A proline in an exposed loop marked the site studied on the target, a GNAT-family acetyltransferase from Allokutzneria. The binder was a 63-residue helical minibinder. All structures and outcomes described here came from computational predictions of the interface, and no affinity was measured.

Target sequence: MGGVQNGVRLRYMTEAEYESFRRRAVADYAAFNVEAGNWDAEGAPERAAAEQEKLLPHGIATPGHHLFTARDGDTVVGTLWIAERGEGTGRFAYIYEIHVAESLRGKGYGEAIMRAAEGEADALGVDTIKLNVHAHNAAARSLYTKLGYGEATILMTKRLT

Starting binder: SEEEANALSILRRSVEYLAENIKTEKDLAEAQKYIRSQAKRFGFPSTPENLKDWMEKLKKALQ

Here is the predicted structure of the unmutated complex.
């Protein structure tokens, strides 16, 4: 049975959508780093905001960065932040974030957004997509494996105590 | 459409940002290539006025 399943359409964020995205993304990044033990809780939101500002100094208009809502008909189901990186024959697309609205998880939208991201990479004229995924995120890793992603590098860690 | 107007606004703002950051001929060439590529992707007609104005603005930034 074919056709586009849960077909999503990417639309560039408006300024209002970007501001909502930014607040959520900064909060999530700060919370993740505190929970992981990388950062003290004090100052974490400010640190996360500063790091995002370095990546997006002109917000949605930052050249080489593409920030979209993902939509199923009239419903916003998530967001995609994908960027162009590298030069010449080494150019590639890098996915900084894929987000599915919490109430809509488990319905195939993650896969639909990833397939739309691959279409975006093709439109950008690159043949390679890269992303980073935390080892604990079993659902995302399973999805990426299903979609044919392979491991490029693996960061190994050991606590010495 | 609102979607097209938003895309045009984003592209115009990208030109402003690139113009502030051009220091070399390589920067200029890359900026111009990027803006042409984005204009083509959005399906804008190759309207000479907008694209010419943007290319000229980028050239002036190198001066």
């Amino acid at each position: 049975m074919g056709g586009v399943q849960n077909g999503v359409r990417l639309r560039y964020m408006t300024e209002a959508e970007y501001e909502s995205f930014r607040r959520r993304a900064v909060a999530d990044y700060a919370a993740f780093n505190v929970e992981a033990g990388n950062w003290d809780a004090e100052g974490a939101p400010e640190r996360a905001a500063a790091e995002q500002e370095k990546l997006l100094p002109h917000g949605i208009a930052t050249p080489g960065h593409h920030l979209f809502t993902a939509r199923d008909g009239d419903t916003v189901v998530g967001t995609l932040w994908i960027a162009e990186r590298g030069e010449g024959t080494g150019r590639f697309a890098y996915i900084y974030e894929i987000h599915v609205a919490e109430s809509l998880r488990g319905k195939g939208y993650g896969e639909a957004i990833m397939r739309a991201a691959e279409g975006e990479a093709d439109a950008l004229g690159v043949d390679t997509i890269k992303l980073n995924v935390h080892a604990h995120n079993a659902a995302a890793r399973s999805l990426y494996t299903k979609l044919g992603y392979g491991e490029a590098t693996i960061l190994m860690t050991k606590r010495l105590t | 459409s609102e979607e097209e107007a938003n895309a045009l606004s984003i592209l115009r703002r990208s030109v402003e940002y690139l113009a502030e950051n051009i220091k070399t001929e390589k920067d200029l060439a890359e900026a111009q290539k990027y803006i042409r590529s984005q204009a083509k992707r959005f399906g804008f007609p190759s309207t000479p006025e907008n694209l010419k104005d943007w290319m000229e603005k980028l050239k002036k930034a190198l001066q």

In the starting model, binder Y17 and L18 on helix 1 and Y34 on helix 2 gathered around that proline, target P63. Binder I10 and F42 lay against target Y12, and binder N6 hydrogen-bonded to the adjacent target backbone. Salt bridges joined binder E3 to target R9 and R11, binder R13 to target E15, and binder R41 to target E120. Each trial was made from and compared with the current lead, initially this design.

Trial 1 combined S14I, K26L, R41Q and F42L, and predicted affinity was far lower. No reliable pose emerged. Glutamine could not keep the salt bridge to target E120, leucine removed an aromatic partner of target Y12, and isoleucine lacked a hydroxyl for the backbone of target A61. Binder K26 had only grazed target E87. The separate costs were unresolved.

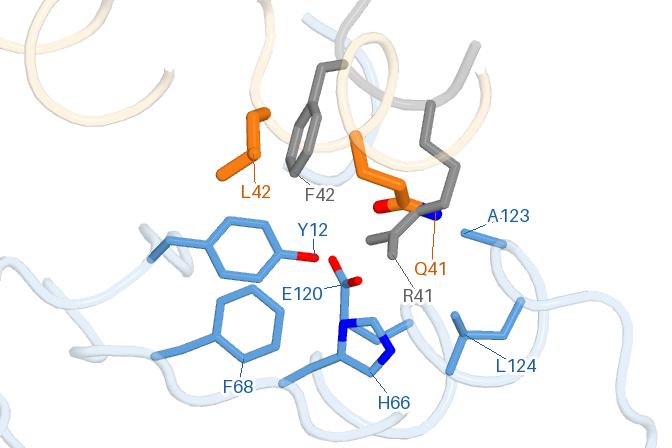
R41Q and F42L near target Y12, E120 and L124, with old side chains in gray, new ones in orange and target residues in blue. These views use one predicted model apiece and draw its polar contacts as dashes; the description keeps to bonds found in a majority of the models.

In trial 2, R13S on helix 1 gave higher predicted affinity. The arginine had paired with target E15 and rested on target A61, whereas the serine hydrogen-bonded to target H58 through both its backbone and its side chain. A short polar residue apparently suited this loop better than a long, flexible one, even at the price of a salt bridge. This variant became the current lead.

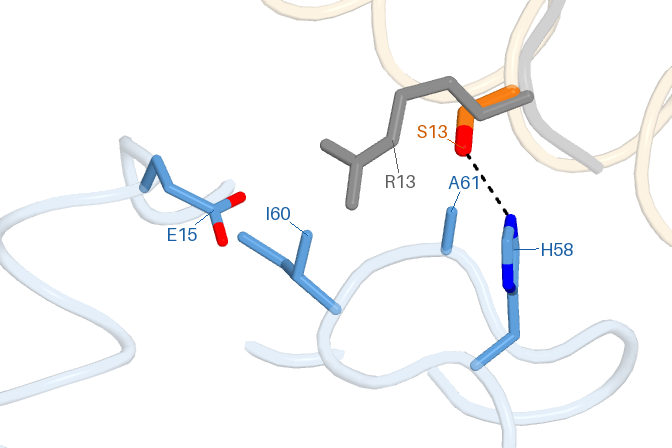
R13S with target E15, H58, I60 and A61.

Trial 3 tested the neighboring change S14M, which left predicted affinity about the same. A hydrogen bond to the backbone of target A61 gave way to nonpolar contact with target A61 and P63. Binder Y34 and R41 gained hydrogen bonds to target E84 and Y12, respectively, while Y34 lost its packing against target G64. Gains and losses seemed to balance, and the change was not kept.

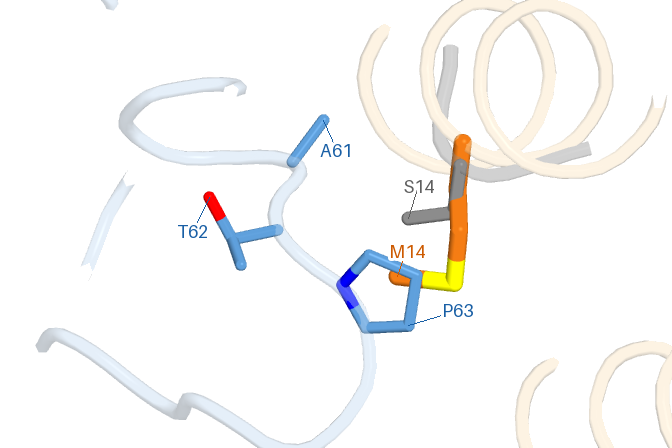
S14M beside target A61, T62 and P63.

With I10V, S13Q, S14A and Y34I in trial 4, predicted affinity fell sharply, and the binder could not be placed with confidence. Valine offered less bulk where binder I10 had met target Y12, I60 and A61. Both serines that bonded to the target loop were replaced, as was the tyrosine that reached the backbone of target G64. Any of these losses could have contributed.

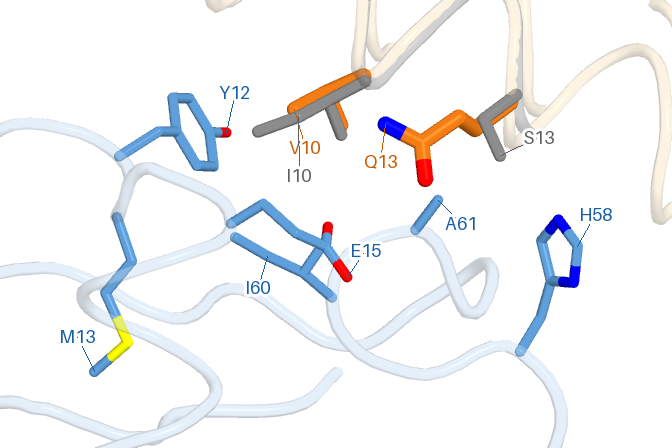
I10V and S13Q laid onto the earlier design's pose, with target Y12, H58, I60 and A61.

Trial 5 introduced E3W, N6L, I10M and Y34S and gave much lower predicted affinity. No dependable complex was modelled. Leucine lacked the amide with which binder N6 had bonded to the backbone of target Y12 and M13, and serine was probably too small to replace binder Y34 against target P63 and G64. The changes facing target R11 and I60 may also have mattered.

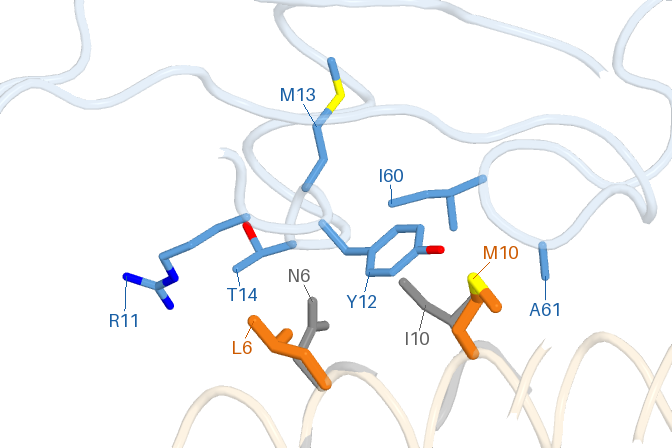
I10M and N6L laid onto the earlier design's pose, with target Y12, M13, T14 and I60.

Trial 6 comprised I10L, S13A, L18I and Y34M, for which predicted affinity was far lower. The pose was uncertain. Alanine removed the hydroxyl directed at target H58, and methionine the one directed at target G64. The exchanges of leucine and isoleucine preserved hydrophobicity but altered branching, which might have disturbed the fit against target I60 and P63.

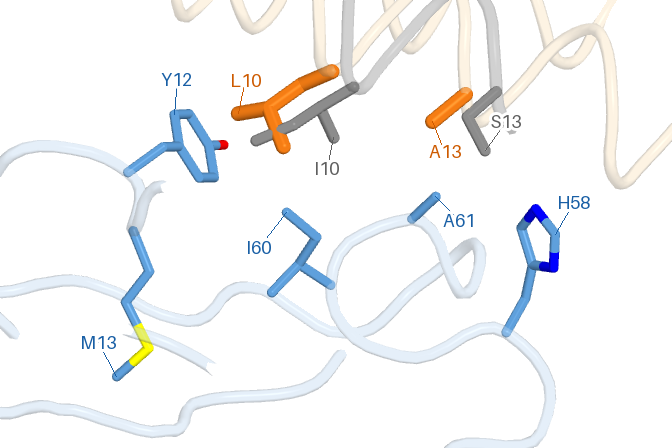
I10L and S13A near target Y12, H58, I60 and A61.

Q38M on helix 2, in trial 7, made no appreciable difference to predicted affinity. The glutamine had made only glancing contact with target Y12 and H66, and the methionine settled against both rings. A flexible nonpolar chain was a reasonable partner for these aromatic residues, but the closer contact brought no evident gain, and the current lead was retained.

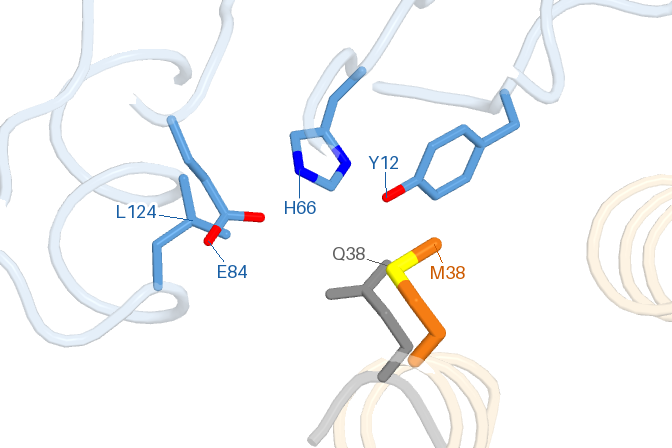
Q38M with target Y12, H66, E84 and L124.

Trial 8 brought together I10L, Y17W, Y34I and R41K, and predicted affinity dropped steeply. The binder shifted. Its W17 lay against target Y18 and H58 through I60, its I34 met target H58, and neither position still touched target P63. Binder L10 retained only target Y12, and binder K41 paired with target E84 in place of E120. The new contacts apparently failed to offset the losses, which included hydrogen bonds from binder N6 and S13.

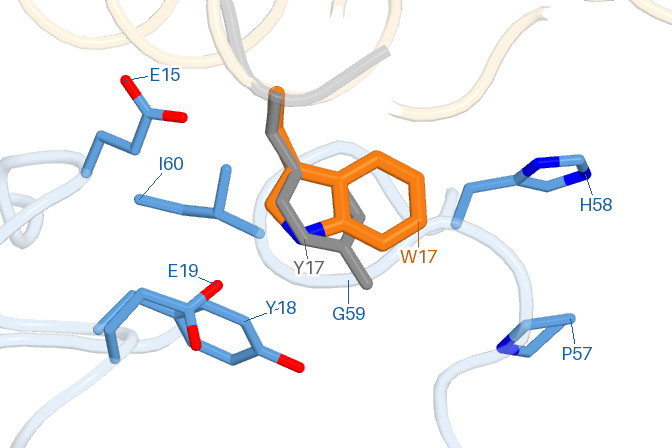
Y17W with target Y18, H58, G59 and I60, the old binder laid onto the new pose.

In trial 9, E3R, N6P, I10V and L18F lowered predicted affinity greatly. With no credible pose, the causes could only be inferred. Arginine brought a positive charge to the position facing target R11, while proline removed the amide that had bonded to the target backbone and may have distorted helix 1. The side chains facing target I60 and P63 also changed size.

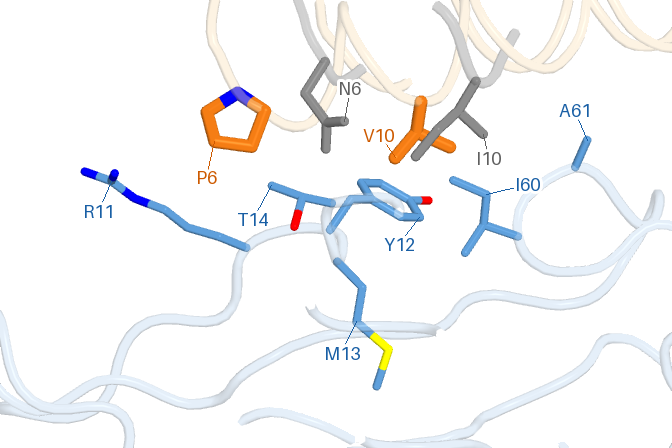
I10V and N6P near target Y12, M13, T14 and I60.

Trial 10 applied N6S, Y17S, Y34N and R41L, yielding far lower predicted affinity and no settled pose. Both binder tyrosines around target P63 became small polar residues, which probably left its ring poorly covered. The variant also gave up the charge that paired with target E120 and shortened the side chain that reached the backbone of target Y12 and M13.

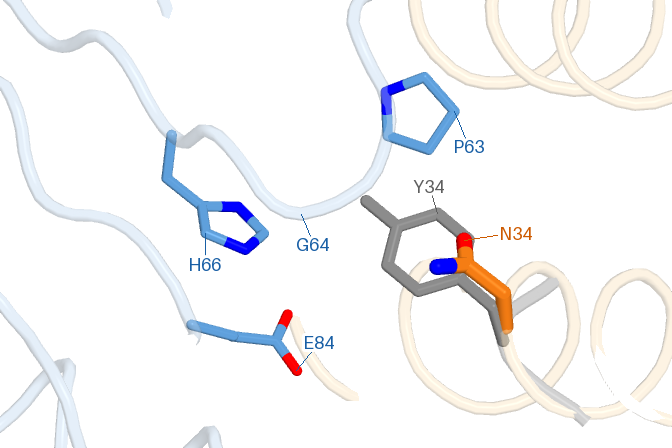
Y34N laid onto the earlier design's pose, with target P63, G64, H66 and E84.

For L18R on helix 1, the only change in trial 11, predicted affinity was much lower. The leucine had rested on target P63. The arginine instead formed a salt bridge with target E84, but also came close to the like charge of target R91. The binder moved, gaining contacts with target A61, G64 and A123 while its E3 and N6 lost contacts with target R11, Y12 and T14. This suggested that a nonpolar side chain against the proline helped hold the whole helix in register.

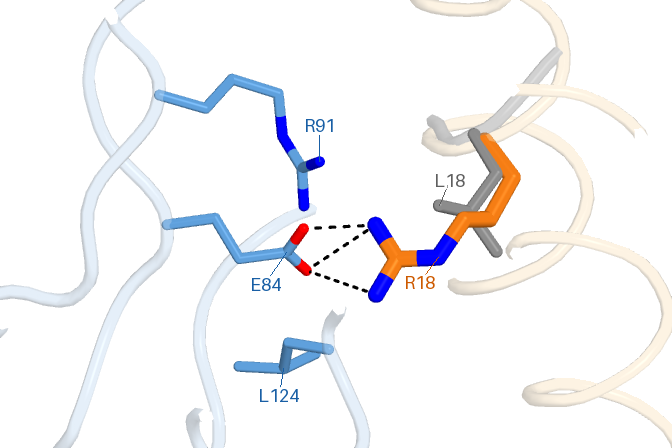
L18R with target E84, R91 and L124, the old binder laid onto the new pose.

Trial 12 combined E3P, I10A, L18F and Y34F, and predicted affinity fell far below that of the current lead. No trustworthy pose was obtained. Phenylalanine kept the ring of binder Y34 but not the hydroxyl for the backbone of target G64, and alanine removed most of the side chain facing target Y12, I60 and A61. Neither effect could be separated from the other changes.

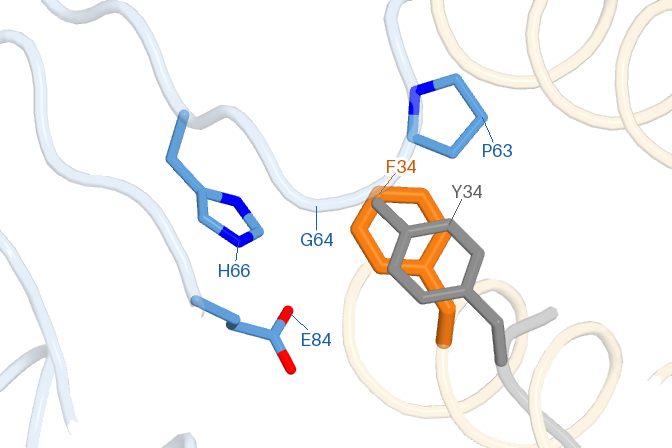
Y34F beside target P63, G64, H66 and E84.

After E3D in trial 13, predicted affinity was essentially unchanged. Near the start of helix 1, the glutamate had lain against target R11 in the current lead without a salt bridge. The shorter aspartate kept that contact and formed the bridge, while binder N6 lost its contact with target T14. Either acid appeared adequate, and the change was not adopted.

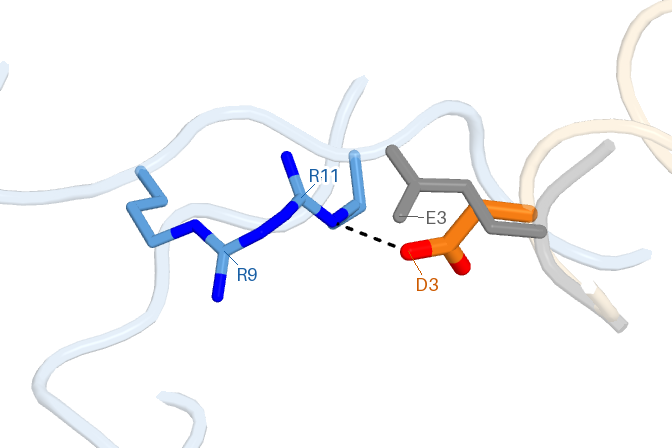
E3D with target R9 and R11.

Trial 14 placed E20P toward the end of helix 1, and predicted affinity was far lower. Contacts did not explain this, since the glutamate had no persistent target partner and the variant had no reliable pose. Proline, which lacks a backbone amide hydrogen, may have disrupted the helix that presented binder Y17 and L18.

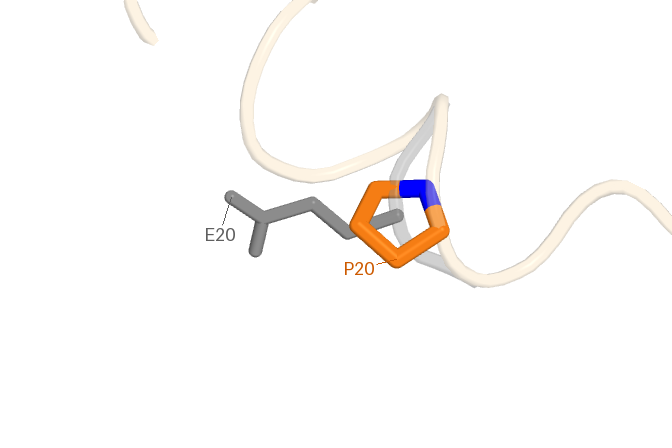
E20P, with no target residue close enough to be drawn.

E3R, N6A, Y17W and L18P, tested in trial 15, produced a large fall in predicted affinity. The binder's position was unresolved. Proline replaced a leucine that had touched target P63 and could have bent helix 1 beside the enlarged ring at position 17. Repulsion from target R11 and loss of the hydrogen bonds of binder N6 were also plausible causes.

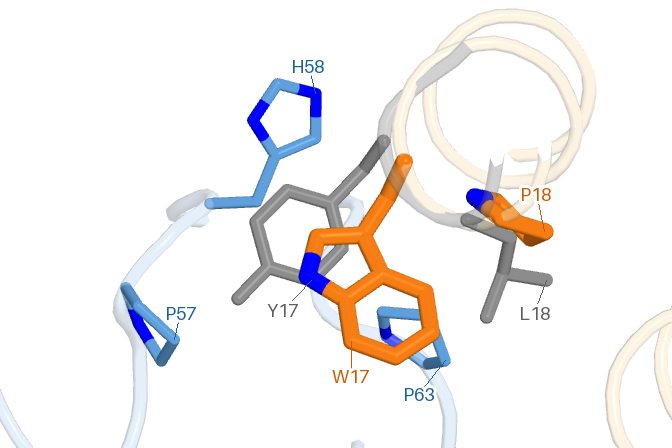
Y17W and L18P laid onto the earlier design's pose, with target P57, H58 and P63.

In trial 16, E3L lowered predicted affinity. Leucine lay against target R11 as glutamate had, and binder R41 gained a hydrogen bond to target Y12, so the contacts alone did not account for the decline. Together with the neutral result for aspartate, it suggested that a negative charge near target R9 and R11 was useful even without a steady salt bridge.

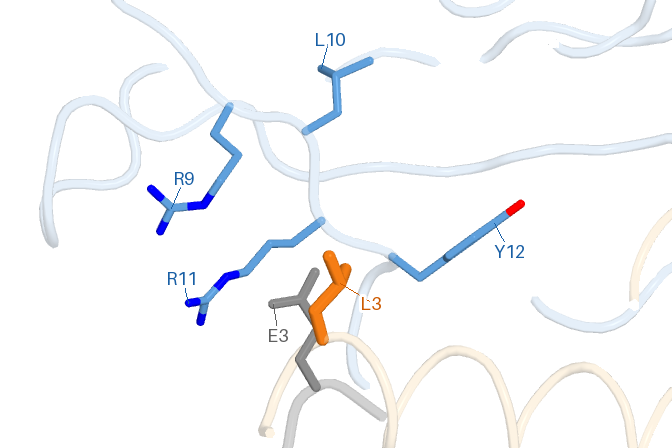
E3L near target R9, L10, R11 and Y12.

Trial 17 combined E3D, S14M, Q38M and T47L, and predicted affinity was higher. Binder D3 turned simple contact with target R11 into a salt bridge, M14 exchanged a hydrogen bond for packing against target A61 and P63, and M38 sat more closely on target H66. Position 47, on helix 3, had no lasting target contact before or after. Binder Y34 and R41 gained hydrogen bonds to target E84 and Y12, respectively, although binder I10 no longer lay against target Y12, nor binder Y34 against target G64. The first three changes had each been neutral alone, so small gains may have accumulated, or T47L may have acted through the binder's fold. All four were carried into the current lead.

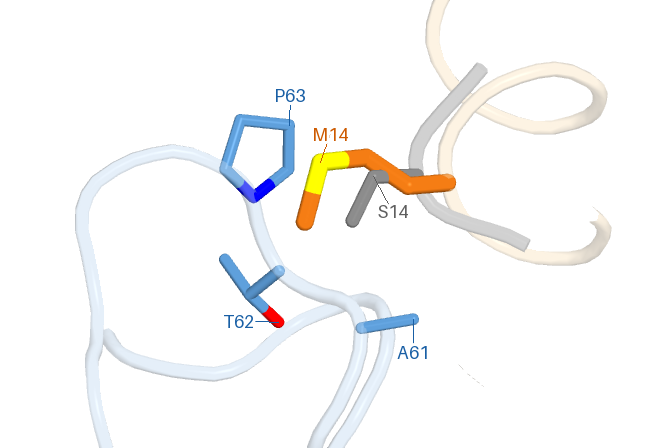
S14M with target A61, T62 and P63.

With I10N, L18W, Y34L and R41I in trial 18, predicted affinity was much lower, and no convincing pose was found. Asparagine put a polar group at the position facing target I60 and A61, and tryptophan may have crowded target P63. Leucine could not reproduce the hydrogen bonds to target G64 and E84, nor isoleucine the polar links to target Y12 and E120.

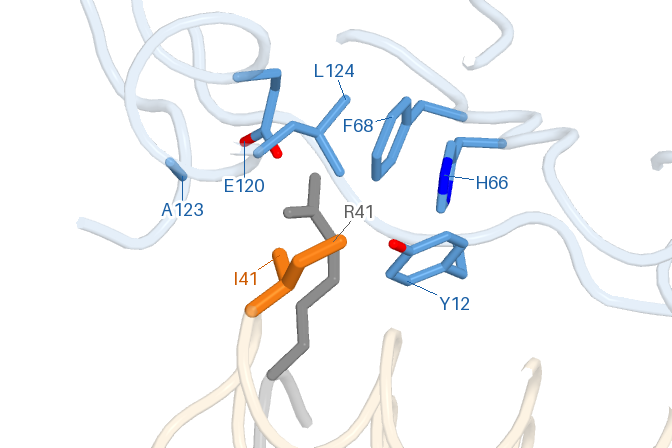
R41I near target Y12, H66, E120 and L124.

Trial 19 introduced D3E, Y17G, Y34L and R41N, which left predicted affinity far lower. The binder adopted a different pose, with its E3 on target R23, its L34 on target A31, V34 and P45, and its N41 on target P45 and E46. Binder G17 made no consistent contact. Removing both tyrosines around target P63 along with the partner of target E120 probably left too little to specify the original site.

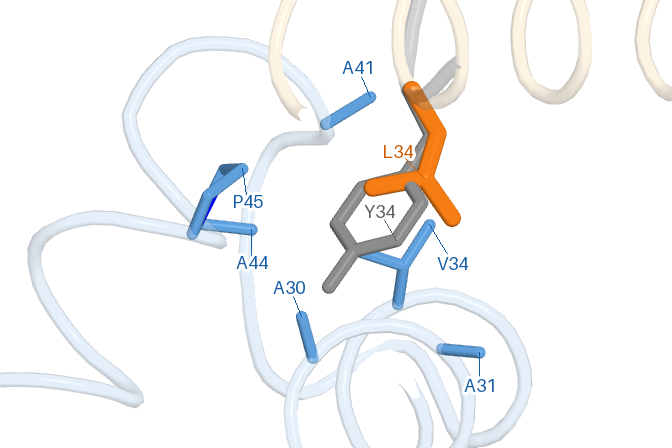
Y34L with target A31, V34 and P45, the old binder laid onto the new pose.

The best design overall was that of trial 17, which carried E3D, R13S, S14M, Q38M and T47L. Its predicted affinity was far higher than that of the starting binder, and its interface was modelled with confidence.

Final binder: SEDEANALSILRSMVEYLAENIKTEKDLAEAQKYIRSMAKRFGFPSLPENLKDWMEKLKKALQ

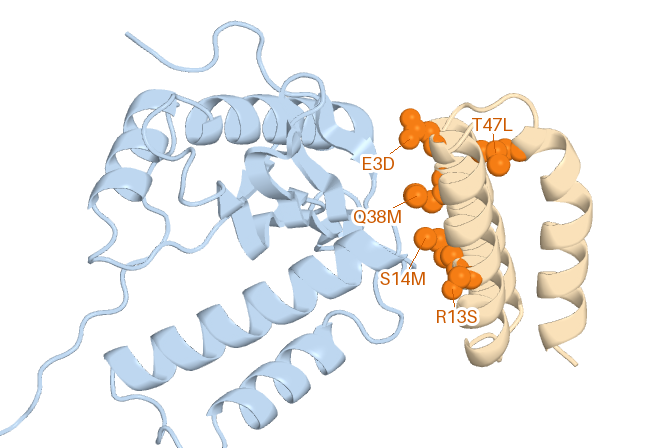
The final complex, with the target in pale blue, the binder in pale orange and the side chains that differ from the start as orange spheres.

Taken together, the predictions favored a binder that enclosed target P63 with aromatic and nonpolar side chains: Y17, L18 and Y34, the last also hydrogen-bonding to target G64 and E84. Along helix 1, they favored an acid at position 3 facing target R11 and a small polar residue, serine, at position 13 beside target H58. Methionines at binder positions 14 and 38 were tolerated singly and formed part of the best combination. That design also retained N6 for the backbone of target Y12 and M13, I10 against target I60 and A61, F42 against target Y12, and R41 linking target Y12 and E120. Support for these four residues and the two tyrosines was less direct, because they were changed only in groups. The predictions disfavored arginine at binder position 18, leucine in place of the acid at position 3, proline within helix 1, and replacing several of the main contact residues at once.